# A minibinder against a RelE family toxin

The target is the RelE family toxin component of a bacterial toxin-antitoxin system.

Target sequence: MAIRSFLHPGLERFARTGDTSGIVAQHAPKLNQLLAQLSFSGGSSLHLKQVPGFHSVKLKFQTELYAVKVNASWRLIFRIENGEICDLDYVQYH

Starting minibinder: LEELIRLINENNLSDEEAFDALKNRFYPDATFEELVDIFFEPDPDPPGGGGGPPPKRMVIIAMALKFAENPDLYQELLDAIEELI

Here is the predicted structure of the unmutated complex.
Amino acid sequence: MAIRSFLHPGLERFARTGDTSGIVAQHAPKLNQLLAQLSFSGGSSLHLKQVPGFHSVKLKFQTELYAVKVNASWRLIFRIENGEICDLDYVQYH
Amino acid sequence: LEELIRLINENNLSDEEAFDALKNRFYPDATFEELVDIFFEPDPDPPGGGGGPPPKRMVIIAMALKFAENPDLYQELLDAIEELI
Repeated sequence: MAIRSFLHPGLERFARTGDTSGIVAQHAPKLNQLLAQLSFSGGSSLHLKQVPGFHSVKLKFQTELYAVKVNASWRLIFRIENGEICDLDYVQYH
Repeated sequence: LEELIRLINENNLSDEEAFDALKNRFYPDATFEELVDIFFEPDPDPPGGGGGPPPKRMVIIAMALKFAENPDLYQELLDAIEELI
């Protein structure tokens, strides 16, 4: 599977069942789109570059985090291992 | 990383509560801005914020990833959350 694991139980439930109770309900159409895109791309940089707002989160040590934009303040955050999306999280920035 | 987030969730800890526990245990004298500087490179084009700092959730994740480089340090991080409970 292109998405191996989630850190956010509400996002995971939404991805598995469509239940919006653990996410911002207004984000549901965008989250469906992003989840489909990430499931298709996995960790492929060729496909990920086409996802709107895809970028790396620069850490001062060697581990790499990546992000895609949900809206102005919200991101999906993840790692990539063995070509798969790992530890997918759903985070609000200020 | 999943282990830490599961502990936070199972014990109904907010990101603020988890962050405070970890900061007070491992970086008691640091300000939030100093912690951000420890873990994150400057983001040249942060969307939506015009250069706003990463949220506490992101600092928790970064700390967990850094501490995971040493299993003993990672265990101390887990212990800090468990002690909050």

All structures and effects described here come from computation, not from experiment.

## The target's K58 to F61 stretch

The binder bearing K66Y is predicted to engage the target about as tightly as the starting design does. Position 66 lies in binder helix 4, where lysine rests against target F61. Tyrosine keeps that contact, while binder L65 loses touch with target L65. Pairing two aromatic rings brings no evident net gain here, and the starting sequence remains the working design.

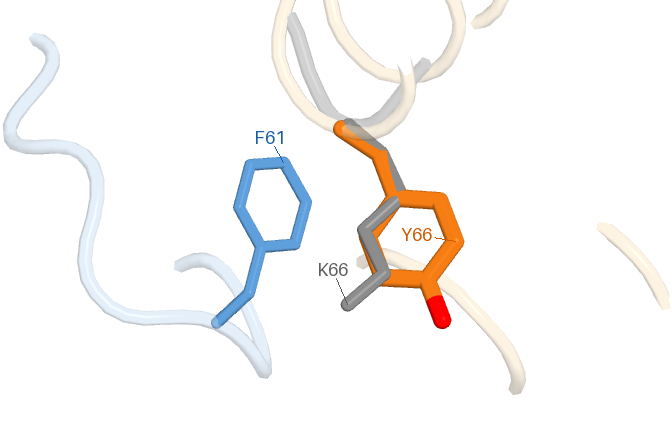
K66Y beside target F61, with the old side chain in gray, the new one in orange and the target residue in blue. In every panel, a dashed line is a polar contact in that particular model; some don't hold up in repeat predictions, and the text doesn't count them.

If D37E, E41Y and R57V are introduced together, binding is predicted to weaken. Binder position 37, in helix 3, keeps its backbone hydrogen bond to target K60. Tyrosine at loop position 41 keeps the backbone pairing with target K58 and adds contact with target L59. In helix 4, valine still touches target V91 but cannot replace arginine's salt bridge to target D89. Binder N9 and M58 also lose contact with target P9 and V91, respectively. The missing charge pair is a plausible cause, though this variant does not isolate it. None of the substitutions is kept.

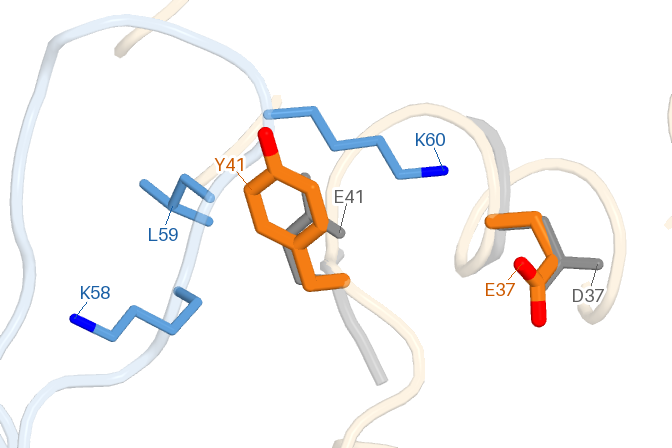
E41Y and D37E with target K58, L59 and K60.

One would expect the variant with E41Q and K66R to bind about as tightly as the working design. Glutamine preserves the backbone pairing with target K58 and reaches target L59, hydrogen bonding to its backbone. Arginine lies against target F61 as lysine does. Elsewhere, binder M58 gains contact with target V57, and binder P47 leaves target R75. These exchanges yield no net advantage and are not carried forward.

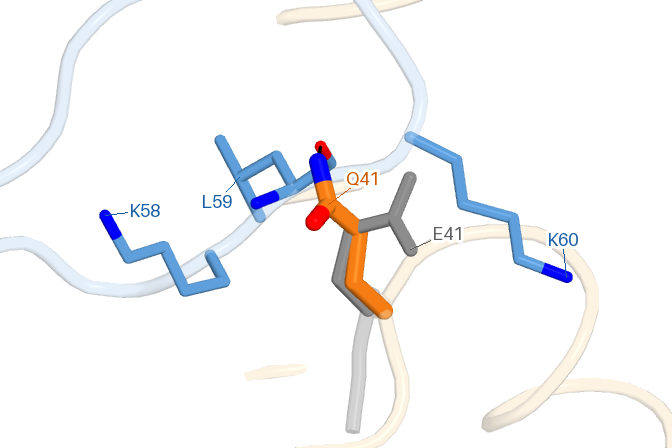
E41Q with target K58, L59 and K60.

Should the binder carry E41N and E69Q, its predicted affinity holds steady. Asparagine also hydrogen bonds to the backbone of target L59, while binder loop position 69 only grazes the area around target F61 with either side chain. Binder E2 loses its hydrogen bond to target S5, and binder L65 its contact with target T63. The backbone pairing at position 41 survives each replacement, which suggests that the main chain matters more there than the charge. The working design is unchanged.

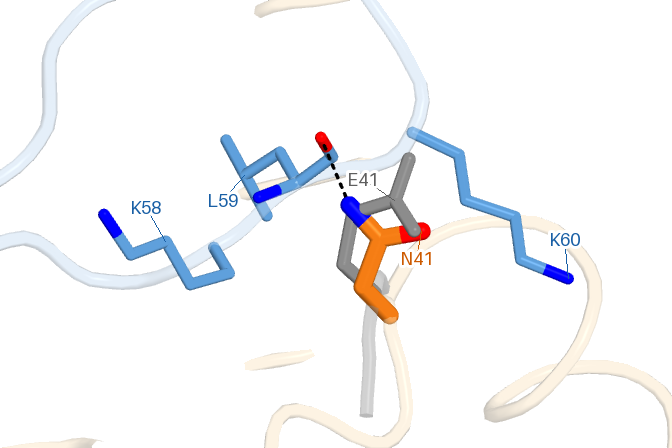
E41N with target K58, L59 and K60.

## The binder's helices and glycine-rich loop

Once E2V and P53S are in place, the binder is predicted to bind much as before. In helix 1, binder E2 hydrogen bonds to target S5 and touches target L7, but sits near the like charge of target D87. Valine keeps the L7 contact and removes both the hydrogen bond and the repulsion, effects that may cancel. Loop position 53 stays at the fringe of target Y93, while binder M58 loses contact with target V91 and Y93. The pair is set aside.

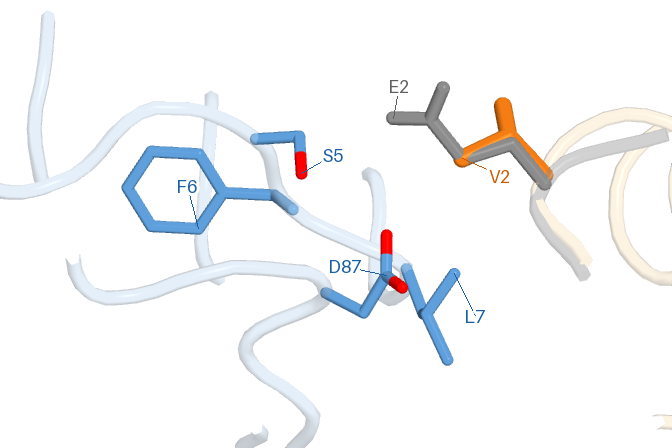
E2V with target S5, F6, L7 and D87.

Given R57Q, I61F and A62F, the binder is predicted to bind far less readily. All three lie in helix 4. In the working design, binder R57 pairs with target D89, binder I61 grazes target L7, L65 and D89, and binder A62 grazes target L59 and F61. The variant cannot be placed reliably on the target, so there are no new contacts to interpret. Two added rings may crowd the helix just as it loses its salt bridge, but no single substitution can be blamed. The variant is dropped.

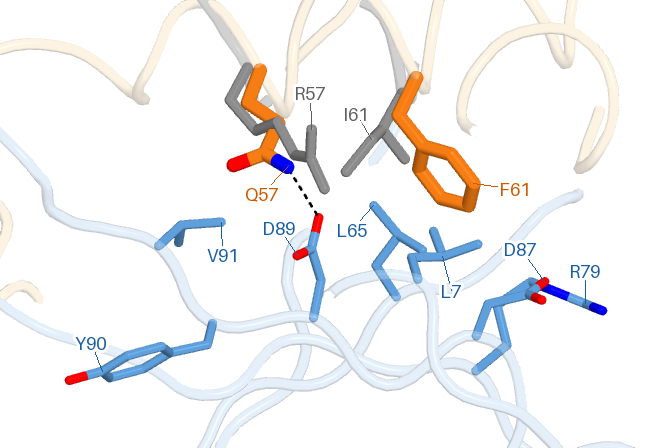
R57Q and I61F with nearby target residues, including L7, L65, D89 and V91.

The binder bearing G49L is modelled as engaging the target about as tightly as the working design does. This loop glycine has no consistent partner, whereas leucine lies against target H55 and K69, and its backbone hydrogen bonds to target R75. In exchange, binder P47 leaves target R75 and binder E2 loses its bond to target S5. The loop seems to trade one contact for another, and glycine is retained.

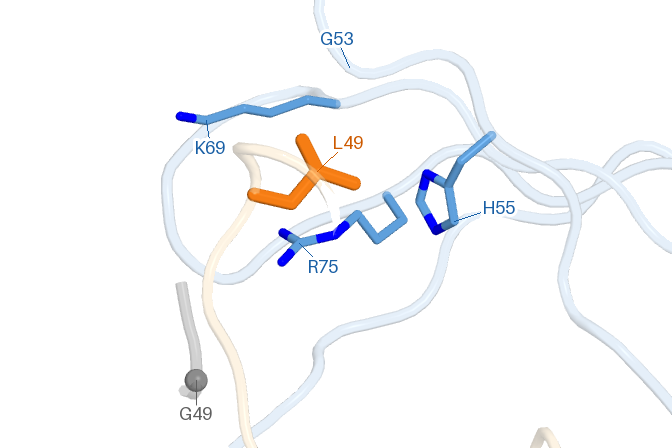
G49L with target G53, H55, K69 and R75, the old binder overlaid on the new pose.

If I61Q is introduced into helix 4, predicted binding stays about the same. Glutamine turns isoleucine's marginal contacts into packing against target L7 and a hydrogen bond to target D89. However, binder M58 exchanges target V91 for V57, binder L65 leaves target T63, and binder E2 again loses its bond to target S5. These losses may offset the local gain, and the substitution is not kept.

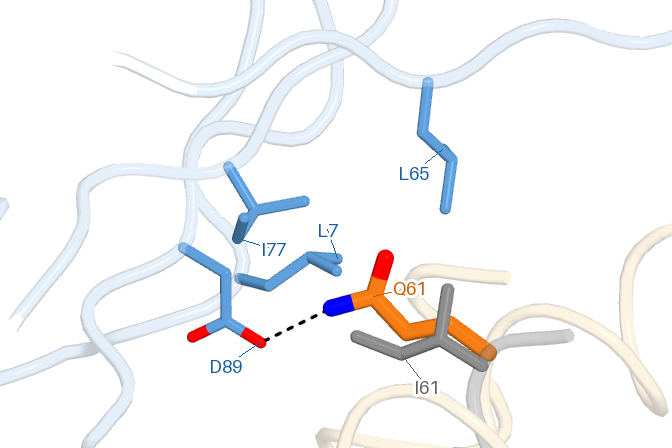
I61Q with target L7, L65, I77 and D89.

One would expect the I61V variant to bind about as tightly as the working design. Valine, one carbon smaller than isoleucine, still skims target L7 and D89 but no longer reaches target L65. So light a contact apparently costs little to trim. Isoleucine stays.

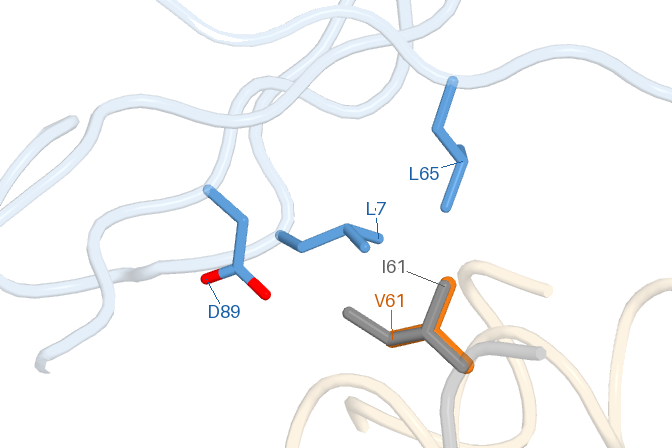
I61V with target L7, L65 and D89.

Should the binder carry A62G, its computed affinity holds steady. Removing this helix 4 methyl group ends a glancing contact with target L59 and leaves one with target F61, while binder P47 parts from target R75. The methyl group seems to contribute little, and the working design is unchanged.

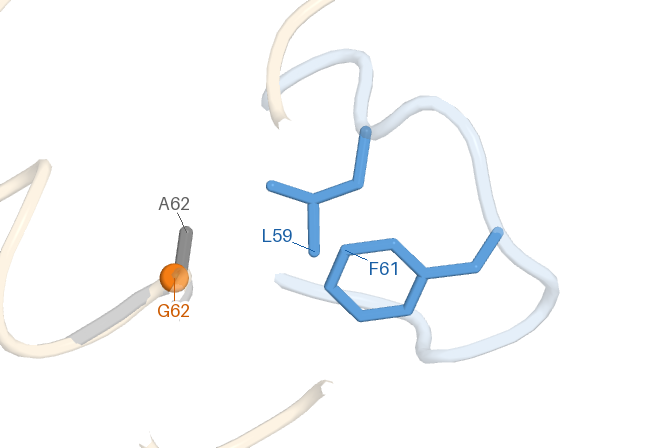
A62G with target L59 and F61.

Once P47A is made, the binder is expected to bind as before. The loop proline rests against target R75, whereas alanine finds no lasting partner. That contact also disappears in several earlier variants without a net penalty, so it is probably dispensable. The substitution is not carried forward.

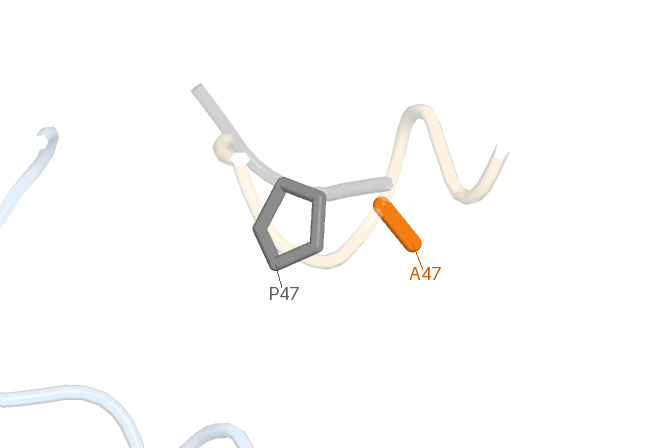
P47A, with the old binder overlaid on the new pose and no target residue near enough to draw.

With D37E alone, the binder is predicted to bind as readily as before. This helix 3 position hydrogen bonds to target K60 through its backbone, which either acidic residue can do. Aspartate stays, and the result suggests that the earlier predicted loss with D37E, E41Y and R57V owes more to one or both of the other substitutions.

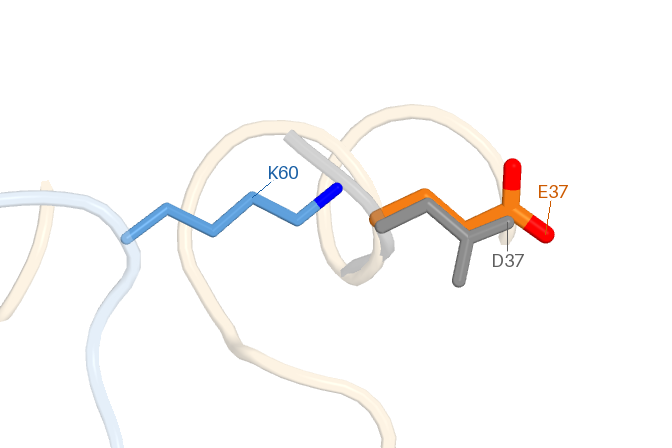
D37E with target K60.

## The target's N-terminal segment and strand surface

The binder bearing E2Q and I5M is predicted to engage the target more tightly than the working design does. Both helix 1 positions touch target L7 before and after. Glutamine gives up the bond to target S5 but hydrogen bonds to the backbone of target F6 and to target D87, so an amide partners the acid that glutamate would repel. In the loop, a backbone hydrogen bond from binder G49 replaces binder P47's contact with target R75.

Removing the charge with valine brings no gain in the earlier pair, so the new hydrogen bonds may be what counts. Flexible methionine could also fit target L7 better, and the two effects are not separated. This variant becomes the working design.

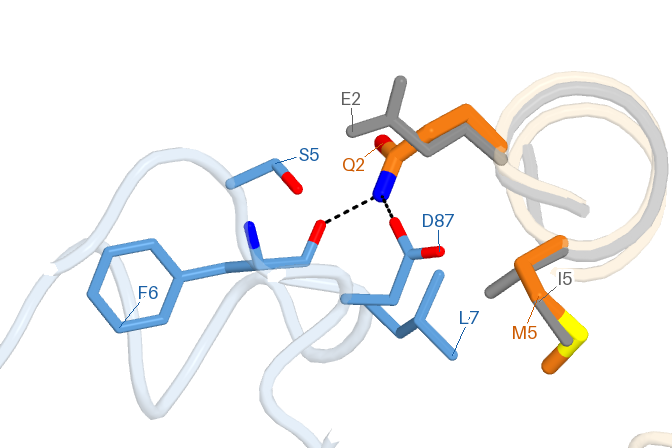
E2Q and I5M with target S5, F6, L7 and D87.

If E41V, R57T and M58F are introduced into this new working design, binding is predicted to weaken. Valine preserves the backbone pairing with target K58. Threonine loses the salt bridge to target D89 and only skims the nearby strands. Beside it in helix 4, methionine covers target I77, V91 and Y93, whereas phenylalanine covers target V57, L65 and I77.

Binder R6 gains contacts, including a salt bridge to target E12, but binder N9, G49 and L65 lose others. Every variant that replaces R57 fares worse, which points to its salt bridge, although that position is never changed alone. These substitutions are discarded.

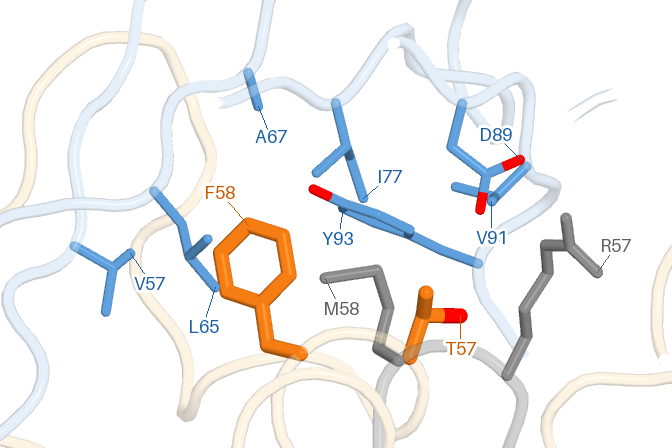
M58F and R57T with target residues including V57, L65, I77, D89, V91 and Y93.

## The binder's loops and their neighbours

One would expect the G52S variant to bind about as tightly as the working design. The loop glycine only brushes target Y93, while serine hydrogen bonds to the backbone of target H94. Meanwhile binder P47, G49 and M58 lose their respective contacts with target H55, R75 and Y93. This looks like another even exchange, and glycine stays.

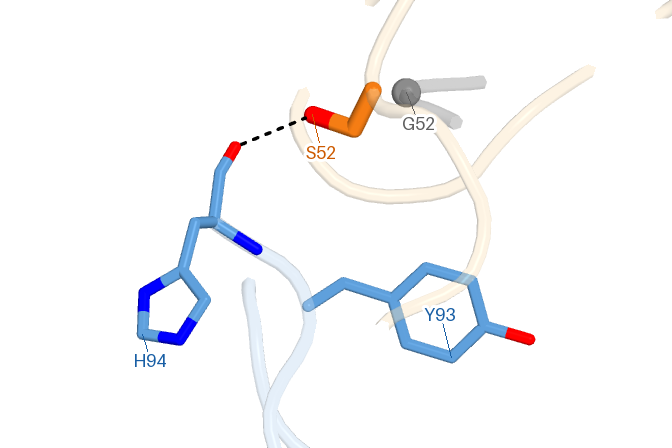
G52S with target Y93 and H94.

Should the binder carry L13I, its predicted affinity rises. Position 13 lies in the loop after helix 1, and neither side chain makes lasting contact with the target. The one new interaction is a hydrogen bond from binder N9 to the backbone of target L7. Isoleucine, which branches closer to the main chain, may adjust how helix 1 sits, but its own contacts do not explain the gain. L13I joins the working design.

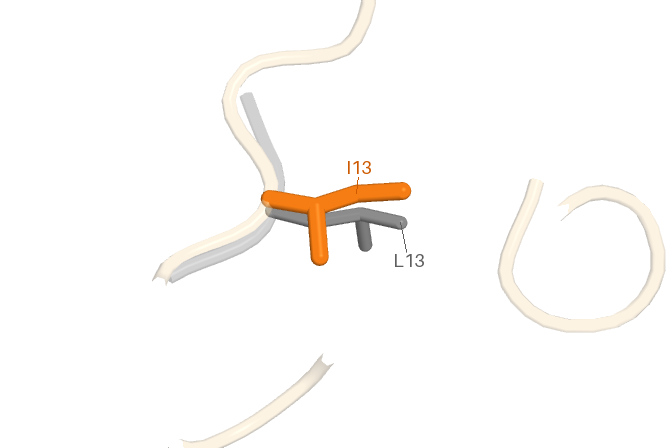
L13I, with no target residue near enough to draw.

Once V36A, P46F and K66Y are introduced, the binder is predicted to bind more tightly. Position 36, in helix 3, has no consistent target contact in either form, and position 66 stays against target F61. At loop position 46, proline touches target H55, whereas phenylalanine lies against target V57 and Y93, a hydrophobic surface suited to an aromatic ring. Binder D43 now hydrogen bonds to target H55, binder D45 rests on that same histidine, and binder F39 reaches target F61. Binder P47, M58 and L65 give up contacts with target H55, V91 and L65, respectively.

K66Y alone makes no clear difference in the starting design, so P46F and the rearranged loop are a plausible source of the gain, though V36A or a joint effect cannot be excluded. All three substitutions are kept.

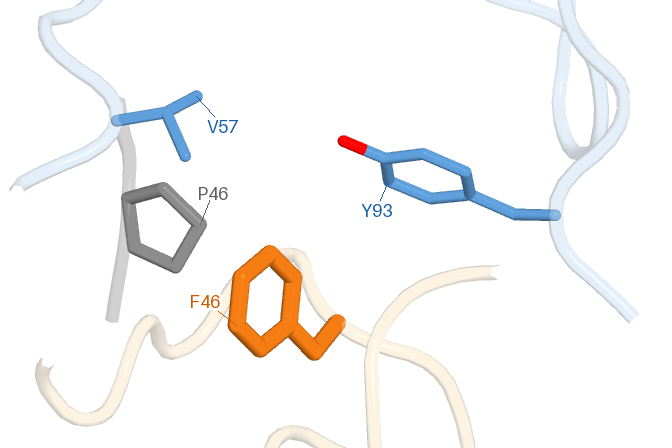
P46F with target V57 and Y93, the old binder overlaid on the new pose.

## The whole interface

The best design combines E2Q, I5M, L13I, V36A, P46F and K66Y. It is predicted to bind far better than the starting design, and its interface is modelled with confidence.

Final sequence: LQELMRLINENNISDEEAFDALKNRFYPDATFEELADIFFEPDPDFPGGGGGPPPKRMVIIAMALYFAENPDLYQELLDAIEELI

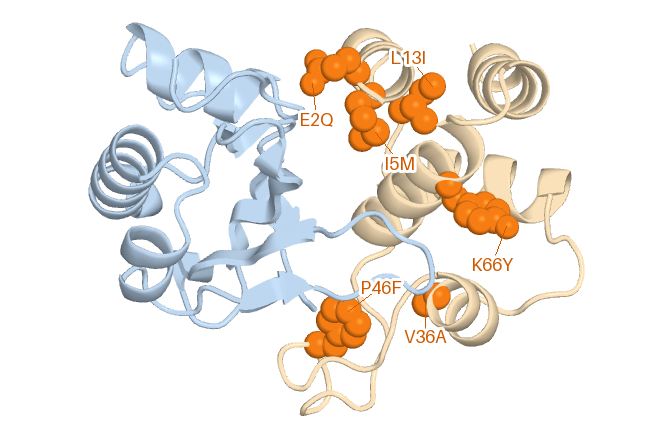
The final complex, with the target in pale blue, the binder in pale orange and the side chains that differ from the start as orange spheres.

In helix 1, the predictions favor hydrophobic side chains at binder positions 1 and 5 against target L7. They are supported by neutral amides at positions 2 and 9, which bond to the backbone of target F6 and L7. Glutamine at position 2 also partners target D87 and appears preferable to an acid. Isoleucine is favored over leucine at position 13, probably through an indirect effect.

Along target K58 to K60, binder positions 37, 39 and 41 hold on through backbone hydrogen bonds, and positions 37 and 41 tolerate similar polar replacements. The favored design sets aromatic rings around this stretch: binder F39 and Y66 on target F61, binder F40 on target V57 and L59, and binder F46 on target V57 and Y93. Acidic binder residues D37, D43 and D45 meet target K60, H55 and R75, respectively.

In helix 4, the predictions favor keeping arginine at position 57 opposite target D89, methionine at 58 on target I77 and Y93, and leucine at 65 on target F61, T63 and R79. They argue against giving up the arginine's salt bridge and, less certainly, against placing large rings at both 61 and 62. Extra hydrogen bonds at binder positions 41, 49, 52 and 61 come with lost contacts elsewhere and no predicted gain, so a new contact is best judged together with what it displaces.